Researcher: The target is a DUF1905 domain-containing protein from Parasphingorhabdus, possibly just one domain of it. Its sequence is: MSNHAYMITNELWTWTSENRRGNYHFLSVPDDIEKEIRTHAAVRRLELGLPTKRGWGAVKVEATIGKTVWQTSMFPGIDENAYVLPVKASVRKAEGIVVGNKVSCKLELL

The starting design is a 67-residue minibinder: DYLKLFKAMSPEDRKEVKEVIRDLRDGEDPYEEPTDETIEYGLEYIKEMMPKRFNALMKRVEERLNQ

In silico complex, binder last:
Amino acid sequence: MSNHAYMITNELWTWTSENRRGNYHFLSVPDDIEKEIRTHAAVRRLELGLPTKRGWGAVKVEATIGKTVWQTSMFPGIDENAYVLPVKASVRKAEGIVVGNKVSCKLELL
Amino acid sequence: DYLKLFKAMSPEDRKEVKEVIRDLRDGEDPYEEPTDETIEYGLEYIKEMMPKRFNALMKRVEERLNQ
Repeated sequence: MSNHAYMITNELWTWTSENRRGNYHFLSVPDDIEKEIRTHAAVRRLELGLPTKRGWGAVKVEATIGKTVWQTSMFPGIDENAYVLPVKASVRKAEGIVVGNKVSCKLELL
Repeated sequence: DYLKLFKAMSPEDRKEVKEVIRDLRDGEDPYEEPTDETIEYGLEYIKEMMPKRFNALMKRVEERLNQ
């Protein structure tokens, strides 16, 4: 069984909820890479005899930026039309990245 | 409001919502129970960014409350 790794490079951006209580930081997942990842995850689930449908559309991944590795998910984002990868504060601090930086991130299916 | 919604969810829906919230939050400990604020912020995100899934969740909660 092969491990698949994907590379994205995009600008780190921030989103604040309408009530201004929530503030999140994301990398956008390009459509072609998102589709590849979701397809491989679905095929892997079929091969393993697992349910092919998961709630919320989230895909669990291991993400790597620079030296920092963490587990997270990529989620549907704005208007459910694109997928986003949350980049939590500990990762941003460890790698010295801020909103507006171009960030390269490796994604591996979990 | 969001806390009342969360408490009215089925155990299965609460588990799925907690997984989404865990990955969204800035905290490091995936095993720590989410705070009320984390639940509120996470459900706010879901409502704003995944409205179809939020509406389906609301319908399931309404059905449970009417039983």

What is the site like?

Modeller: Target strands supply the aromatic Trp15, Tyr24, Phe26 and Phe75, with Trp56, Ile78 and Glu80 in surrounding loops. The binder meets them mainly with its second and third helices and the start of its fourth. Every structure and outcome here is predicted, and none is measured.

Researcher: Each step alters the parent, the best design so far. After L24F+M49A+M50E, how well does the binder bind?

Modeller: Probably far less well, and no reliable pose emerges. In the parent, Leu24 lies against target Tyr24, Phe26 and Phe75, Met49 against target Trp15 and Ile78, and Met50 against target Pro76. Adding bulk, removing a long side chain and introducing charge could each spoil this hydrophobic packing.

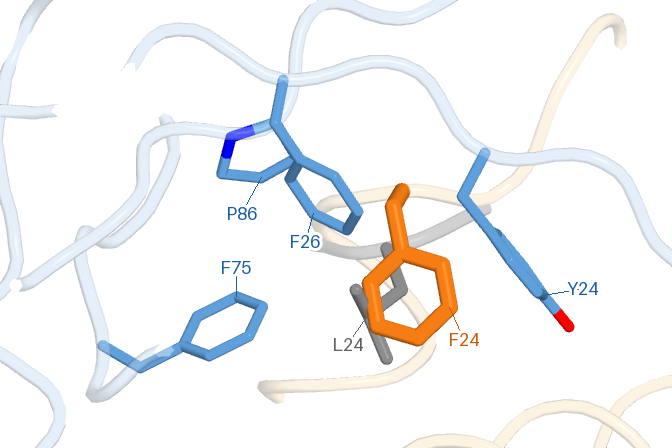
L24F near target Tyr24, Phe26 and Phe75, with the old side chain gray, the new one orange and target residues blue. These views use one predicted model apiece and draw its polar contacts as dashes; the discussion ignores those that don't recur across predictions.

Researcher: Is V17W+E40Y likely to harm binding?

Modeller: No, it is likely neutral, and the starting design remains the parent. Val17 in the second helix packs against target Trp56, which the larger tryptophan only grazes. Tyr40 merely brushes target Asn19, so neither ring finds much to cover.

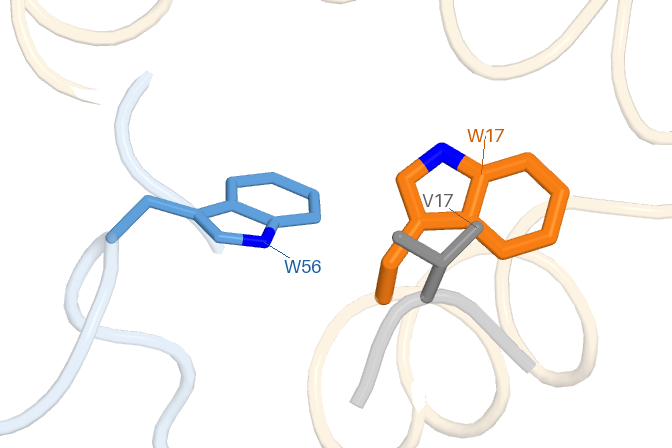
V17W beside target Trp56.

Researcher: Does K52I+R53Y retain, exceed or fall short of the parent's binding?

Modeller: It is predicted to exceed it by far, and becomes the parent. In the fourth helix, Ile52 still touches target Glu80 but loses a backbone hydrogen bond to it. Tyr53 keeps arginine's packing on target Trp56, giving up a hydrogen bond there and a salt bridge to Glu80. An aromatic neighbour may suit that tryptophan better. The pose also shifts, with binder Glu37 pairing with target Arg21, so the cause is uncertain.

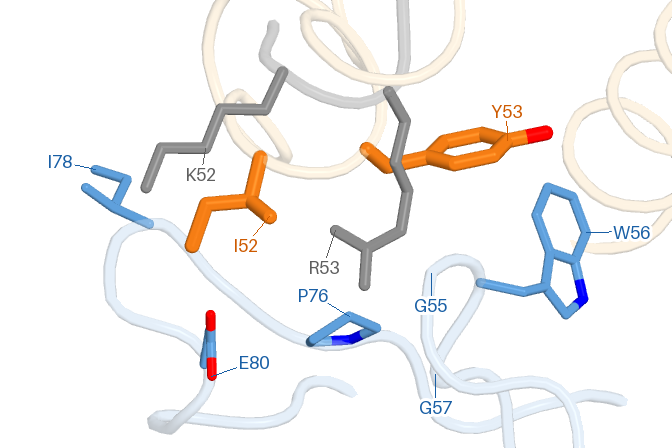
R53Y and K52I near target Trp56, Ile78 and Glu80.

Researcher: How well does it bind after G27P+I52K?

Modeller: Probably much less well, with no dependable pose, so the parent stays. Gly27 makes no lasting target contact, but lies in the loop after the second helix, where proline could forbid a backbone shape that glycine allows. The other substitution restores lysine beside target Glu80.

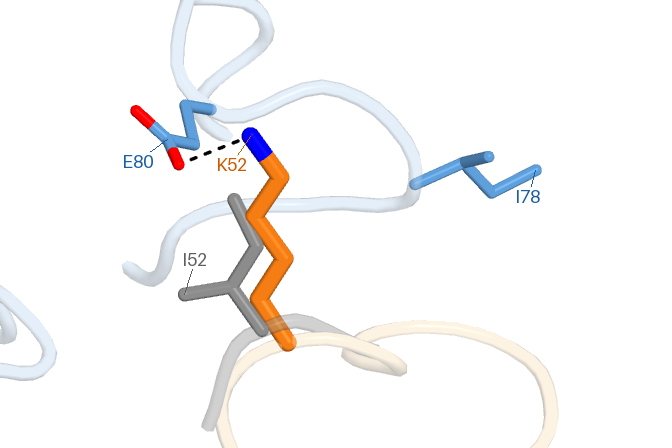
I52K near target Ile78 and Glu80.

Researcher: Is E16W+L24Y+E48L likely to be harmful?

Modeller: Yes, likely very harmful, and it is dropped. The parent's Glu16 rests on target Trp56, its Leu24 sits among the target's aromatic rings, and its Glu48 hydrogen-bonds to target Trp15. Leucine cannot make that bond, and the new rings may crowd the interface, but there is no trustworthy pose to check.

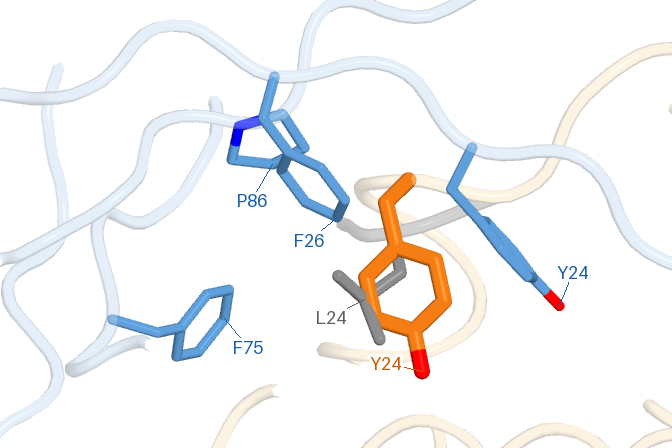
L24Y near target Tyr24, Phe26 and Phe75.

Researcher: Where does I52K+N55E+R64Y stand against the parent?

Modeller: It is predicted to exceed it, and is carried forward. Lys52 packs against target Glu80 as isoleucine does, while positions 55 and 64 in the fourth helix have no steady target contact before or after. The contacts do not explain the gain. Lysine is evidently tolerated, though, which points to proline as the trouble in G27P+I52K.

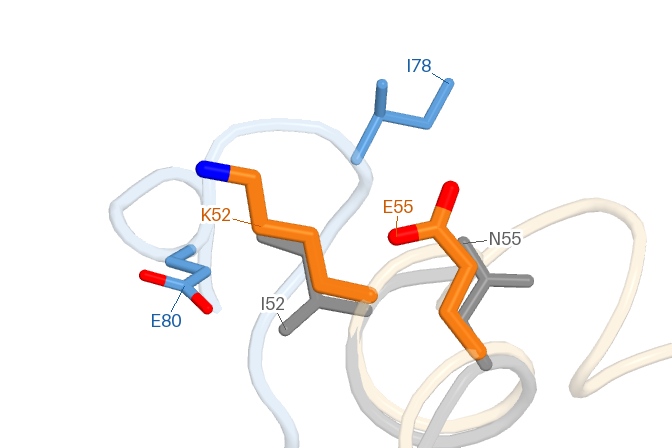
I52K and N55E, with target Ile78 and Glu80.

Researcher: What is binding like after M49Y+P51V?

Modeller: Probably far weaker, so the parent stands. Met49, ending the third helix, packs against target Trp13 and Trp15 and makes a backbone hydrogen bond with target Ile78. Tyrosine still reaches Trp15 but loses Trp13 and that bond. Val51 trades proline's packing on Ile78 for a backbone hydrogen bond to target Glu80. This turn may need flexible methionine and rigid proline to sit closely.

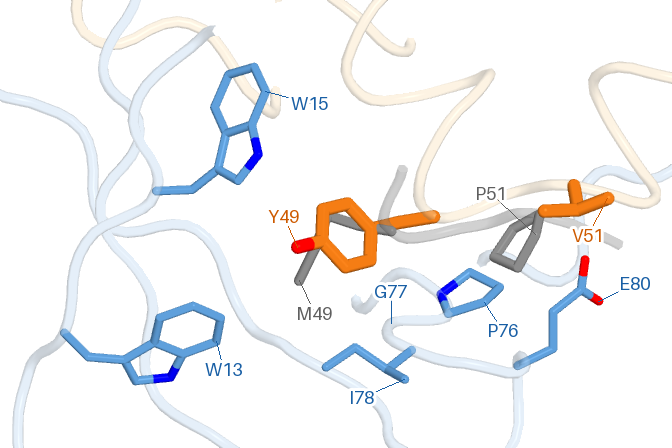
M49Y and P51V near target Trp13, Trp15, Ile78 and Glu80.

Researcher: Would R14Q+T38Q hurt binding?

Modeller: No, it is likely beneficial, and becomes the parent. Binder position 14 stays off the target, and position 38 only skims target Tyr24 either way. Elsewhere, the backbones of binder Arg22 and Arg25 gain hydrogen bonds to target Lys88, and binder Asp26 regains one to the backbone of target Ala89. Binder Arg22 also stops crowding the like-charged target Lys60. Any benefit seems indirect.

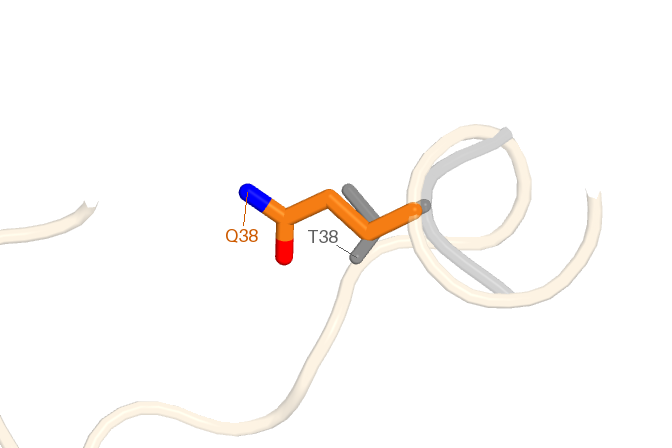
T38Q, with no target residue close enough to be drawn.

Researcher: Does D23Y+M50F retain the parent's binding?

Modeller: It is predicted to fall far short, and is discarded. Asp23 in the second helix hydrogen-bonds to the side chain and backbone of target Ser73, whereas tyrosine only packs there. Phe50 keeps target Pro76 but exchanges target Phe75 for Trp56. The bonds to target Lys88 also go, so the rings may be unseating the helix.

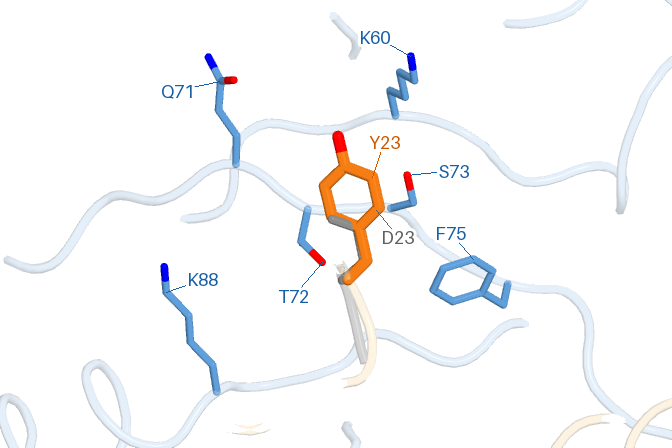
D23Y near target Thr72, Ser73 and Phe75.

Researcher: How well does it bind after D23E+E44K?

Modeller: Probably less well, leaving the parent in place. Glu23 keeps the charge but loses the bonds to target Ser73, lying against target Trp56 and Phe75 instead, which suggests that aspartate's short reach matters. Lys44 in the third helix removes a like-charge approach to target Glu18, but also the hydrogen bond to its backbone.

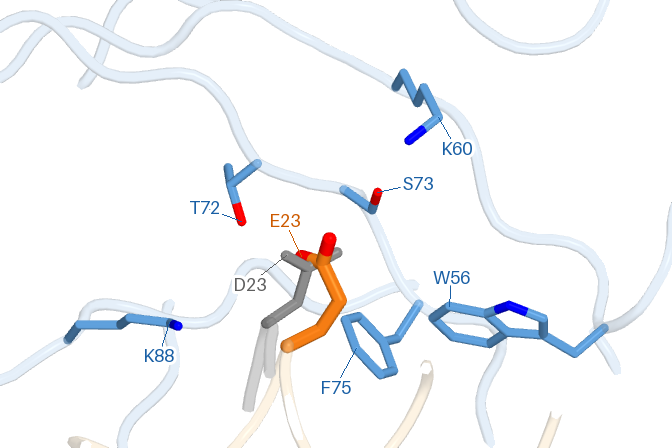
D23E near target Trp56, Ser73 and Phe75.

Researcher: Is E16F+G42L likely to damage binding?

Modeller: Yes, likely severely, so it is not kept. Phe16 retains the contact with target Trp56 and adds target Gly55. Gly42 in the third helix hydrogen-bonds through its backbone to target Tyr24, which leucine hardly reaches. Having no side chain may be what lets the helix come close, though Phe16 could share the blame.

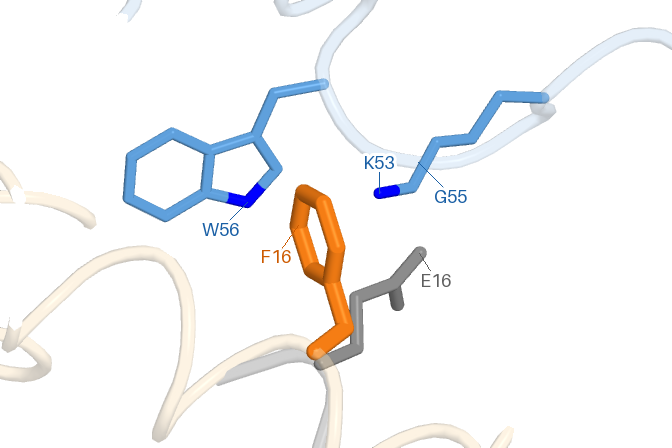
E16F near target Gly55 and Trp56.

Researcher: Does Y41W+E48W exceed, retain or fall short of the parent's binding?

Modeller: It is expected to fall far short, and the parent stays. Trp41 keeps tyrosine's packing on target Arg21 and Gly22 and adds target Ser17. Trp48 loses glutamate's hydrogen bond to target Trp15 and only brushes target Ile78. The bonds to target Lys88 disappear too, and extra ring surface apparently does not compensate.

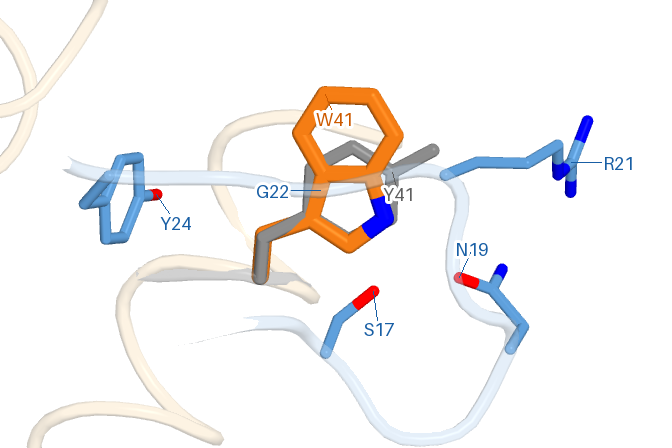
Y41W near target Ser17, Arg21 and Gly22.

Researcher: After D26L+M49G, how well does it bind?

Modeller: Probably far less well, so it is set aside. Asp26, in the binder's loop, forms a salt bridge with target Arg92 and a hydrogen bond to target Ala89. Leucine can make neither, and rests on target Pro86 and Lys88. Gly49 has no side chain to cover target Trp15, and its backbone bond moves from target Ile78 to Asp79. The pose shifts, plausibly because separate anchors are lost together.

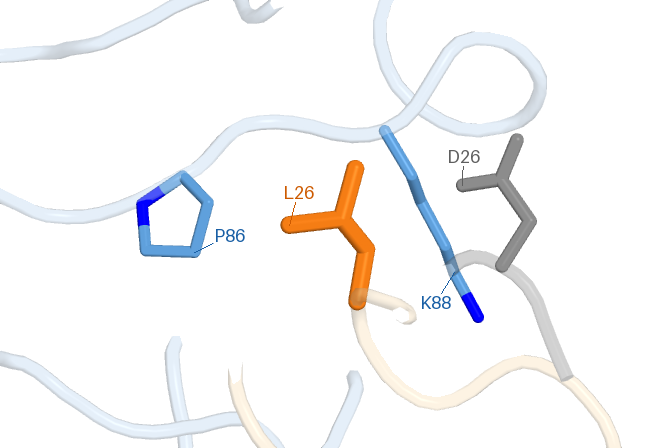
D26L near target Pro86 and Lys88, with the old binder laid onto the new pose.

Researcher: Is E28N+P51W likely to be harmful?

Modeller: Yes, likely harmful, and the parent is kept. The loop residue Glu28 hydrogen-bonds to target Ser90, while the shorter, neutral asparagine makes no steady contact. Trp51 replaces proline's packing on target Ile78 with a hydrogen bond to its backbone. The bonds to target Lys88 are lost as well, and either substitution could be responsible.

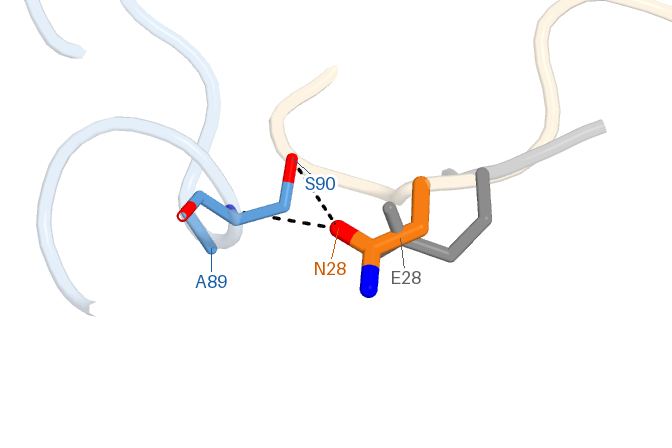
E28N near target Ala89 and Ser90.

Researcher: How does E19M+M50I compare with the parent?

Modeller: Its predicted binding falls far short, so it is dropped. Binder position 19 has no lasting target contact either way. Ile50, like phenylalanine earlier, keeps target Pro76 but swaps target Phe75 for Trp56, and binder Glu44 loses its bond to target Glu18. Unbranched, flexible methionine may reach Phe75 in a way these stiffer side chains cannot.

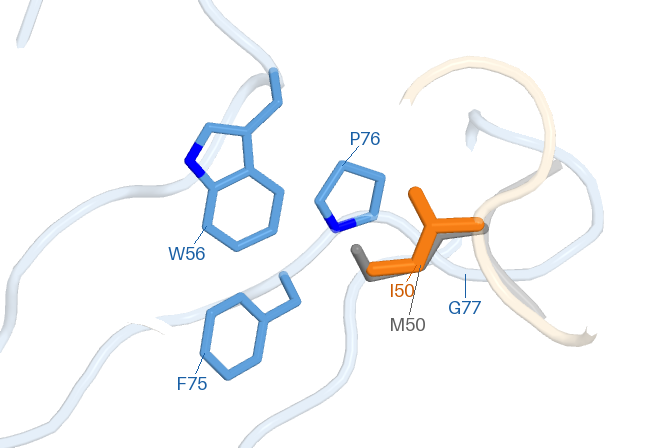
M50I near target Trp56, Phe75 and Pro76.

Researcher: How well does it bind after E16V+R60D?

Modeller: Probably about as well, and the parent is unchanged. Val16 packs against target Trp56 as glutamate does, suggesting that this contact needs no charge. Asp60 in the fourth helix gains a salt bridge to target Arg54, but such pairs often add little when exposed to water.

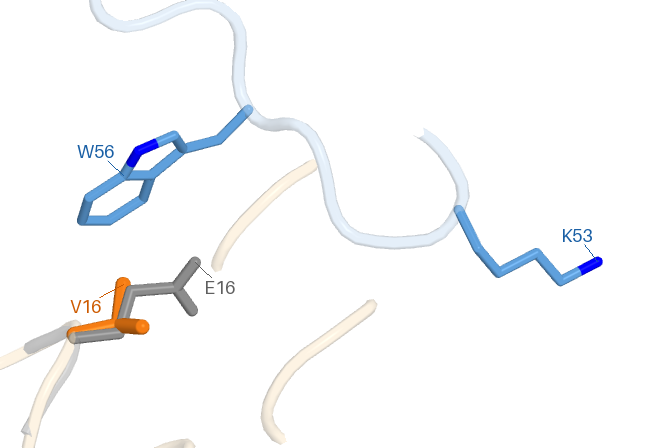
E16V near target Lys53 and Trp56.

Researcher: Is V20I+L24F+Y45L likely to harm binding?

Modeller: Yes, likely greatly, and it is not kept. Val20 packs against target Trp56 and Phe75, contacts that isoleucine loses. Phe24 keeps leucine's aromatic partners, but Leu45 holds only target Tyr24, losing tyrosine's packing on target Trp15 and Phe26. The pose shifts, suggesting that this hydrophobic core depends on shape.

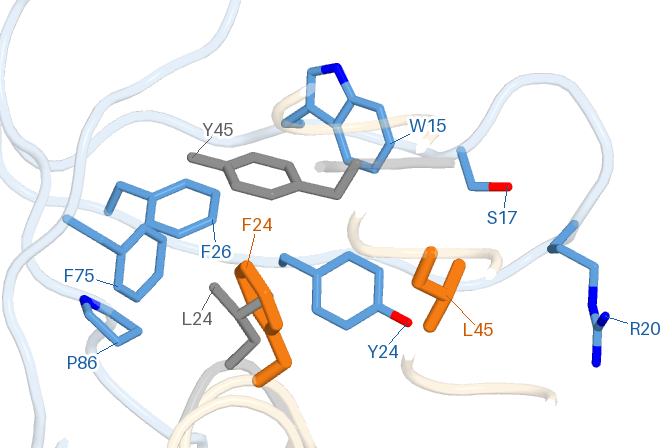
L24F and Y45L near target Trp15, Tyr24, Phe26 and Phe75.

Researcher: Which design is best overall?

Modeller: The one carrying R14Q+T38Q+R53Y+N55E+R64Y, predicted to bind far better than the start, with a confidently modelled interface. Its sequence is: DYLKLFKAMSPEDQKEVKEVIRDLRDGEDPYEEPTDEQIEYGLEYIKEMMPKYFEALMKRVEEYLNQ

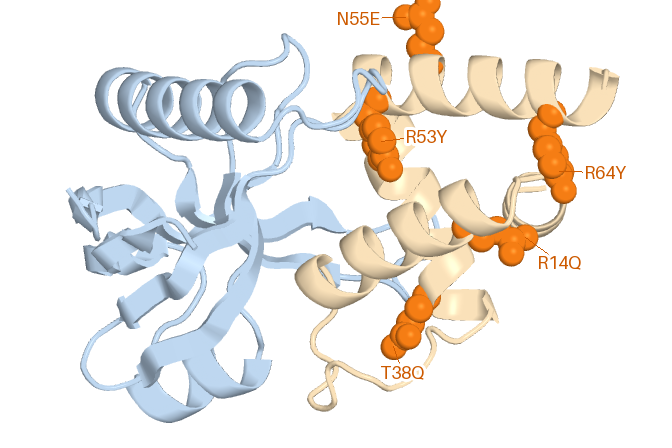
The whole final complex, with the target pale blue, the binder pale orange and side chains that differ from the start as orange spheres.

Researcher: What does this target want from a binder?

Modeller: The predictions favor a closely fitted hydrophobic core: binder Val20, Leu24 and Tyr45 against the target's aromatic rings, Met49 on target Trp15, Met50 on target Phe75 and Pro76, Pro51 on target Ile78, and an aromatic Tyr53 on target Trp56.

Around it, they favor short, acidic Asp23 for target Ser73, and the acids Asp26, Glu28, Glu44 and Glu48 for target Arg92, Ser90, the Glu18 backbone and Trp15, respectively. Glycine seems best kept at binder positions 27 and 42, while 17, 40, 52 and 60 look more tolerant.

They disfavor rings at binder position 24, replacing either interface methionine, and trading hydrogen-bonding acids for hydrophobic bulk. Since every step combines substitutions, each single-position preference remains an inference.